# Recognizing a helix and a strand edge on EthD

A surface built from small side chains and exposed backbone gives a binder little to grip. The chosen site on EthD, the ethyl tert-butyl ether degradation protein of Mycobacteriales, poses this problem: an alanine- and glycine-rich helical stretch lies beside the edge of a β-strand, with charged residues nearby.

Target sequence: MKSVVVLYGEPTNREEFDAHYVSTHVPLASKLPGLKEYTYGRCADASGAPAPYYYLARLVFDTAQKRTEALGSPEMAAAGADVATFASGGATILLVDDEFAGL

Starting binder, a 70-residue minibinder: SEERAAEFRRLVDEFLEGMLRIFRRVVPNADLRVDEGTITLEVDGRPVSIRFIFEESDVDSFAEFLRRNQ

Folding the sequences together gives this model.
Amino acid sequence: MKSVVVLYGEPTNREEFDAHYVSTHVPLASKLPGLKEYTYGRCADASGAPAPYYYLARLVFDTAQKRTEALGSPEMAAAGADVATFASGGATILLVDDEFAGL
Amino acid sequence: SEERAAEFRRLVDEFLEGMLRIFRRVVPNADLRVDEGTITLEVDGRPVSIRFIFEESDVDSFAEFLRRNQ
């Protein structure tokens, strides 16, 4: 499994971020070619302090090649353009080689 | 090795430039820059940065993608 993890920084307006993400961004990102799994949610610091990130999204692909093709796709360009309209706190995109602990 | 690391950096740069070409077709008025794995764009006067962190294990897939799409 190969995944993309997106970490969003604190936005200028949380309510606007949340509404746009669900209504507009999720449908756009769901069109990525080869996408196997897509999960997202709000982050909180375990201690209750301000968290360094507001949202985390995880997008899963079967192979590195499928992930790379998605990253270079027009659908990714459309999703990235959308990020610029709502992610006032920025975004960090991590390419992750998923490992399973063998439960 | 230093050779593999240099190849990785070169392929990352080429891949990001390819993504920017596609992105510019979608957002033609955005100011786009690549700096140390970060794409910075400005939309409506608000700078938004998108930082990529790549694994060296992706080198072969980046090379294959670039070959097919150039």

All structures and binding effects described here are computed, and none is measured. Each design is compared with the template, the best design so far, from which it is made.

## V48W, S57Y and S61H

Binder V48 rests on target A84, S57 hydrogen-bonds to target D97, and S61 hydrogen-bonds to target T68 while touching A64 and Q65. Predicted affinity after V48W, S57Y and S61H falls below the template's. No reliable pose emerges. Three larger rings may crowd the interface, but none can be blamed individually.

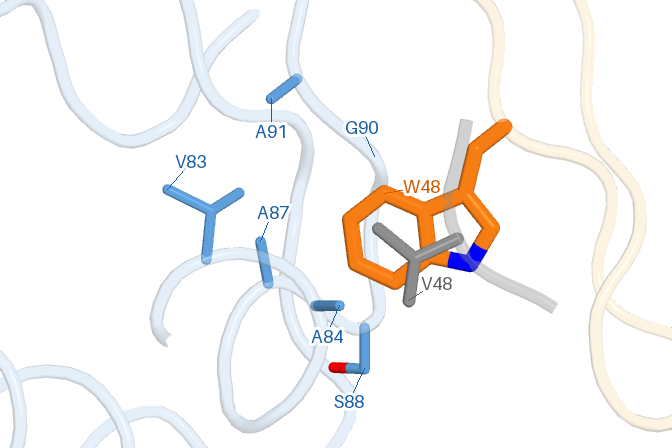
V48W near target V83, A84 and A87, with the old side chain gray, the new one orange and target residues blue. Dashes in these pictures mark polar contacts in a single prediction; a bond that most other predictions lack is treated as absent in the text.

## I53F

Binder I53 pairs its backbone with target I93 and L95 and lays its side chain on L94. With I53F, the modelled complex is about as tight as before, and the template stays. The ring adds contact with target T92, while binder S61 loses target Q65. The pairing persists, which probably explains the tolerance.

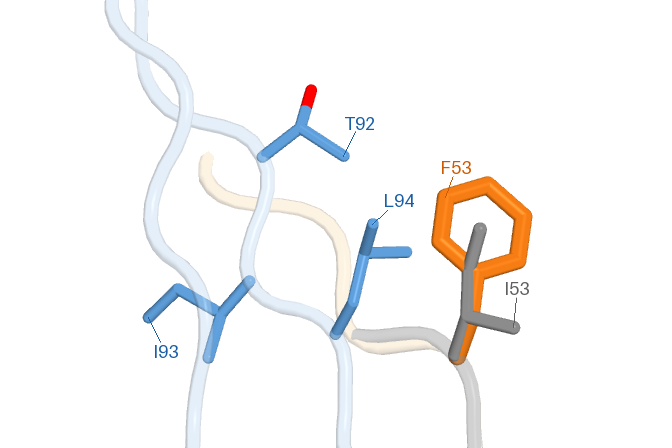
I53F beside target T92, I93 and L94.

## R51I and D58E

Binder R51 makes backbone hydrogen bonds to target A91 and I93. Binder D58 forms a salt bridge with target R67, close to the like charge of D97. If the binder acquires R51I and D58E, the complex is expected to be less stable. Its pose is uncertain, so the effects of removing one charge and extending another cannot be separated.

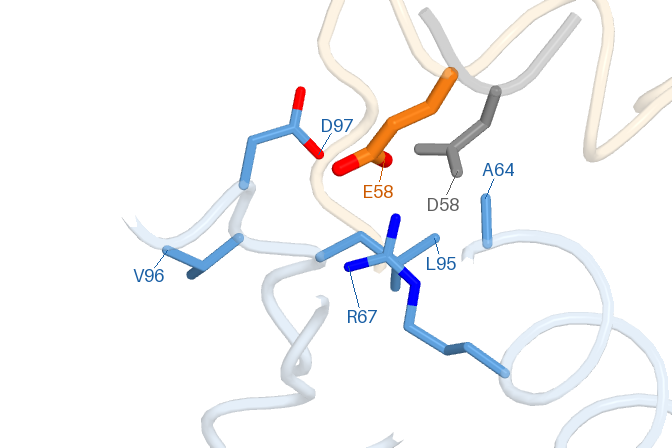
D58E near target R67 and D97, with the variant laid onto the earlier design's pose.

## S57P

Binder S57, in the second helix, hydrogen-bonds to target D97. The predicted effect of S57P on binding is unfavorable, and no dependable pose results. Proline has neither a hydroxyl nor a backbone NH to offer the carboxylate, and it may also distort the helix.

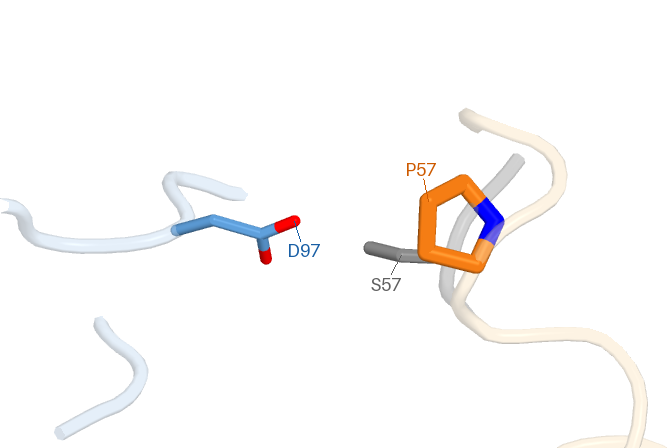
S57P beside target D97.

## F23N, F65N and R68A

Binder F23 covers target A77 and A81, F65 covers target T68, E69 and G72, and R68 forms a salt bridge with target E69. After F23N, F65N and R68A, computed affinity is lower than the template's. The binder cannot be placed with confidence. Giving up two aromatic surfaces and an ion pair together is a plausible cause.

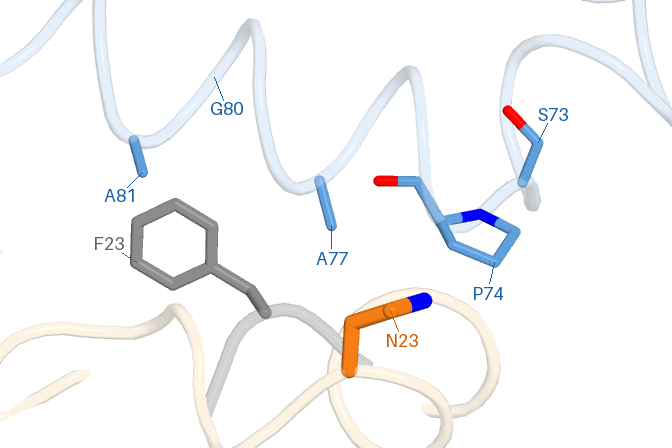
F23N near target A77, G80 and A81, with the variant laid onto the earlier design's pose.

## V43M and I50M

Binder V43 touches target A84, and I50 lies against target V83 and I93. When V43M and I50M are introduced, the predicted complex is tighter, and this design becomes the template. M43 finds no steady partner, while M50 packs against target G80 and V83. A flexible, unbranched chain may fill the space over glycine better than isoleucine, although neither change is tested alone.

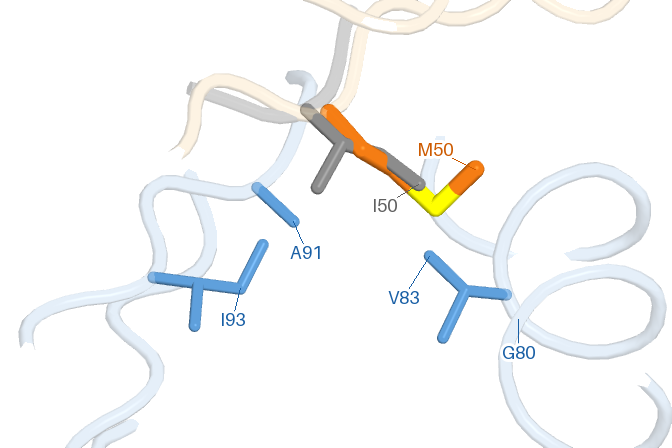
I50M among target G80, V83, A91 and I93.

## F15P and F54V

Binder F15 sits on target T68 and L71, and F54 on target L95. With F15P and F54V, the complex is expected to be far less stable. No trustworthy pose is found. Both changes shrink nonpolar surfaces, and proline probably disrupts the binder's first helix as well.

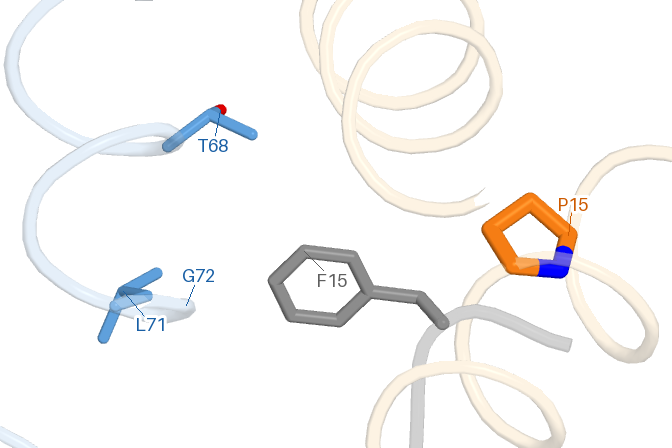
F15P facing target T68, L71 and G72.

## I22G, F62L and F65Y

In the template, binder I22 touches target P74, F62 touches target T68 and L95, and F65 spans target T68, E69 and G72. The computed effect of I22G, F62L and F65Y is strongly favorable, and all three pass into the new template.

Y65 keeps the ring's contacts and adds a hydrogen bond to the backbone of target G72. Binder G22 only grazes target A77, and L62 only grazes T68. Elsewhere, binder F15 gains target G72, M19 gains M76, and M43 gains A84. Less bulk may let the helices settle closer while the hydroxyl anchors them, but the credit belongs to the set.

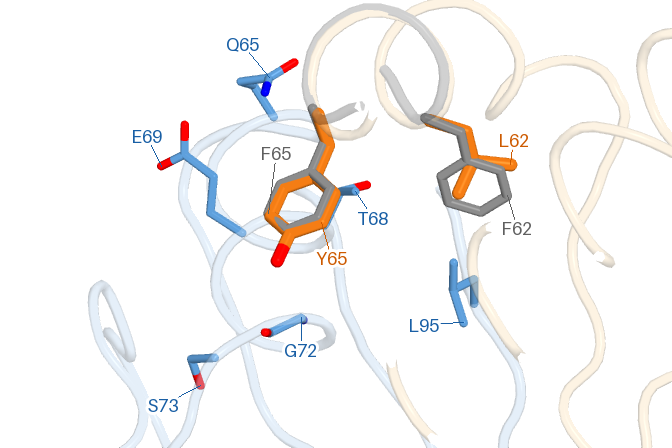
F65Y and F62L near target T68, E69, G72 and L95.

## L41R

Binder L41, on the second strand, packs against target A84. Predicted affinity after L41R stands far below the template's. Arginine still reaches A84, but binder M43 no longer does. An alanine methyl group cannot compensate a charge, so partly burying the guanidinium is probably costly.

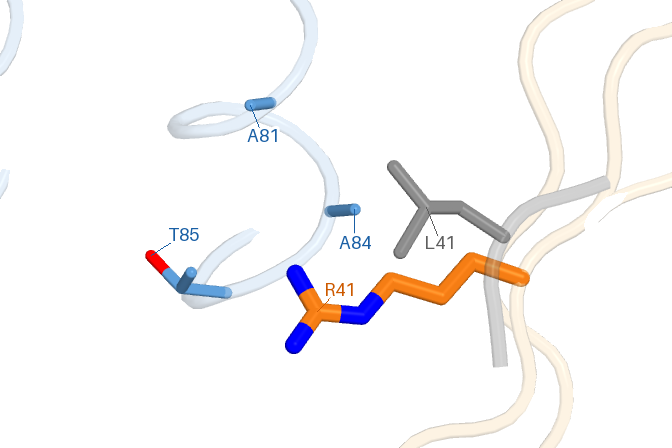
L41R near target A81, A84 and T85.

## F15H, V26I and F52Y

Binder F15 contacts target T68, L71 and G72; V26 contacts target A77, A78 and A81; and F52 contacts target M76 and I93. When F15H, V26I and F52Y are introduced, the modelled complex is much weaker. H15 hydrogen-bonds to the backbone of target T68 and keeps L71, but leaves G72. I26 loses target A81, and both Y52 and binder M19 lose target M76. The new hydrogen bond apparently cannot repay the lost nonpolar packing.

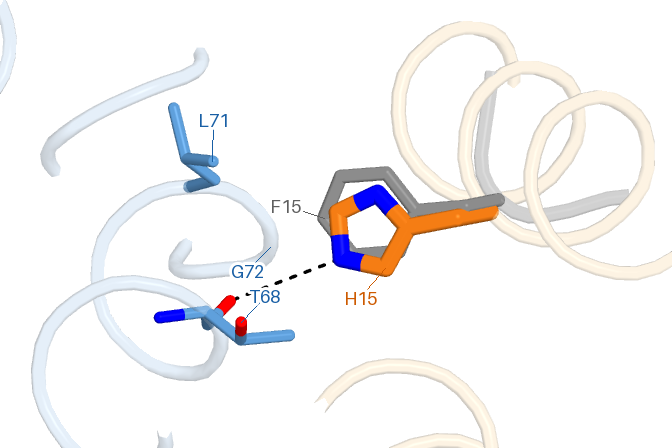
F15H against target T68, L71 and G72.

## G22A

Binder G22 makes only glancing contact with target A77. If the binder acquires G22A, the predicted complex is less stable. Alanine also just brushes A77, yet binder M19 loses target M76 and M50 loses target I93. Although alanine usually suits a helix better than glycine, even a methyl group here seems to shift the surrounding fit.

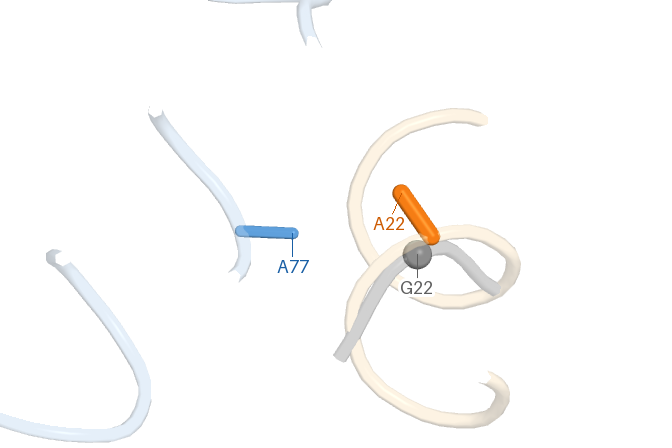
G22A opposite target A77.

## R51A

Binder R51 meets target A91 and I93 through its backbone. The modelled effect of R51A on binding is unfavorable. Alanine preserves the same hydrogen bonds, so the contacts do not explain the loss.

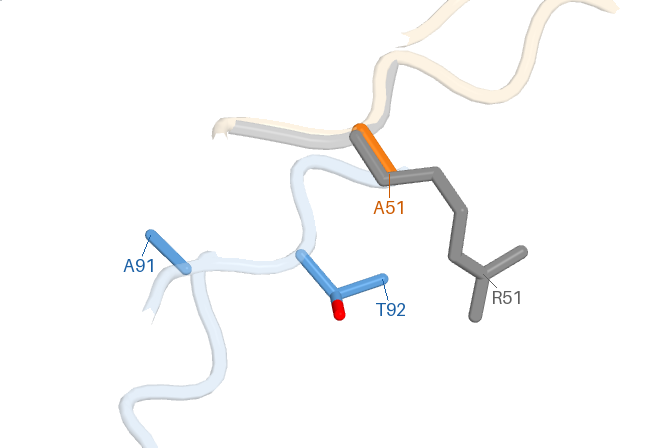
R51A beside target A91 and T92.

## G22M, D58E and E64P

Binder G22 skims target A77, D58 pairs with target R67 near D97, and E64 leans on target Q65. Computed affinity after G22M, D58E and E64P lies far below the template's. M22 reaches target G72, S73, P74 and A77, E58 keeps both charge interactions, and P64 has no steady contact. Binder M19 and F52 lose target M76, and V48 loses target A87. Bulk at position 22 may prop the surfaces apart, echoing G22A, though a helical proline could also be responsible.

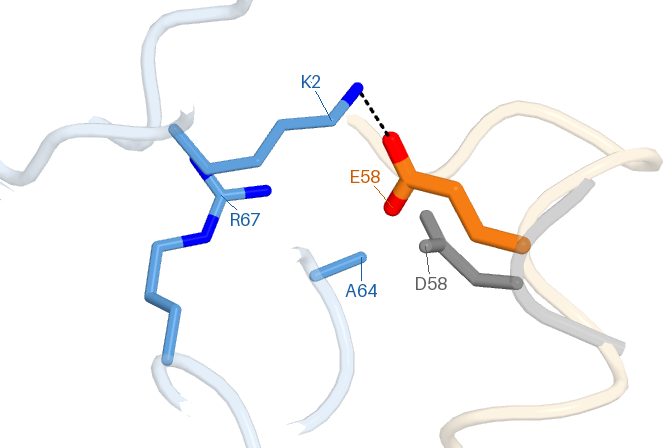
D58E near target K2, A64 and R67, with the old binder laid onto the new pose.

## E55Q

Binder E55, in a loop, scarcely contacts target L95; in the starting design it lies near the like charge of target D97. With E55Q, the predicted complex is tighter, and the change enters the template. Q55 hydrogen-bonds to the backbone of target L95. The amide likely helps by offering a donor while removing negative charge from an acidic neighborhood.

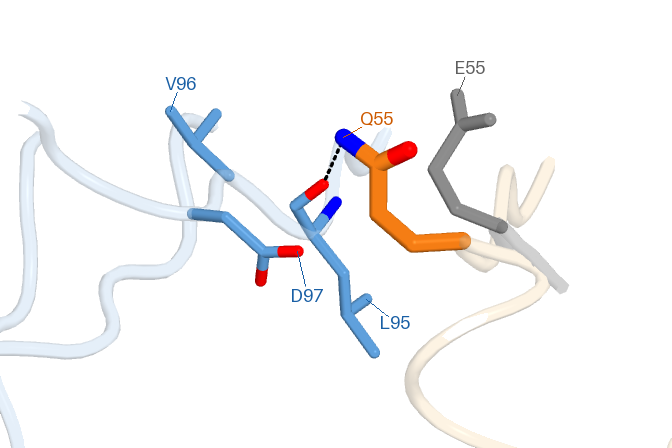
E55Q near target L95, V96 and D97.

## S49P and M50I

Binder S49 pairs its backbone with target A91, and M50 packs against target G80, V83 and I93. With S49P and M50I, the complex is expected to be much less stable. P49 retains a backbone bond to A91, but I50 does not reach G80. Binder V27 also loses target A81, and V48 loses target A87. Proline may strain the strand, and the shorter isoleucine may leave a gap.

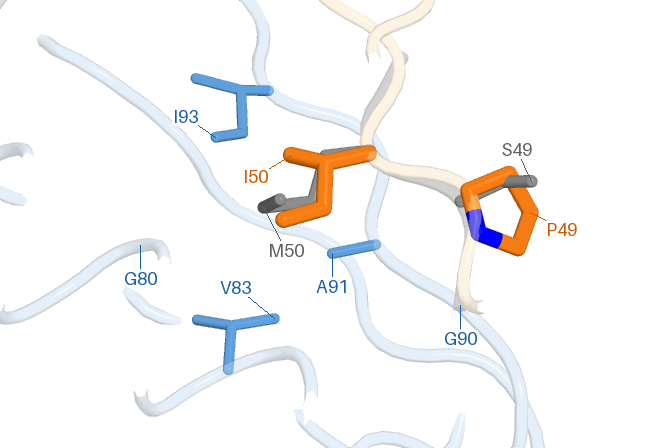
M50I and S49P near target G80, V83, A91 and I93.

## Q55N

Binder Q55 hydrogen-bonds to the backbone of target L95. The predicted effect of Q55N is roughly neutral, and the template keeps glutamine. Asparagine makes the same bond, suggesting that the neutral amide matters more than its reach.

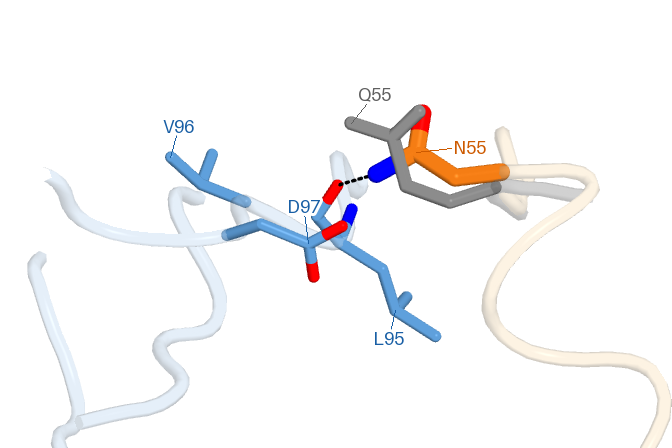
Q55N near target L95, V96 and D97.

## What this target asks of a binder

The best design carries I22G, V43M, I50M, E55Q, F62L and F65Y. It is predicted to bind far better than the starting binder, with a confidently modelled interface.

Final sequence: SEERAAEFRRLVDEFLEGMLRGFRRVVPNADLRVDEGTITLEMDGRPVSMRFIFQESDVDSLAEYLRRNQ

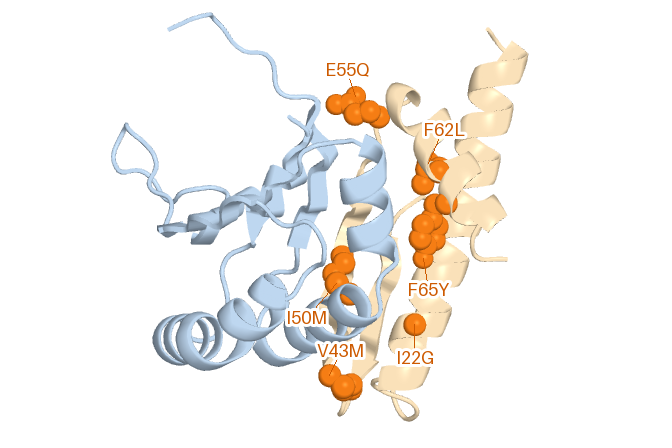
The final complex, with the target pale blue, the binder pale orange and side chains that differ from the start as orange spheres.

The predictions favor a binder strand whose positions 49, 51 and 53 pair with the backbone of target A91, I93 and L95. Position 53 accepts isoleucine or phenylalanine, while arginine outperforms alanine at 51 for reasons that remain unclear. Just beyond the strand, position 55 prefers a neutral amide to glutamate.

Over the target's helical face, they favor nonpolar cover: binder F15 on target T68, L71 and G72; M19 and F52 on M76; F23 and V26 around A77; L41, M43 and V48 on A84; and M50 over G80. Glycine at binder position 22 appears to leave room for this fit. Polar groups in the best design have specific partners, with binder Y65 bonded to the backbone of target G72, S57 to D97, S61 to T68, and D58 to R67. Support for many of these residues comes from contacts or grouped changes.

The predictions argue against a positive charge at binder position 41, added bulk at 22 and proline at 57. With less certainty, they also disfavor other prolines in the contacting helices and strand, and polar replacements for the phenylalanines that cover the target's helical face.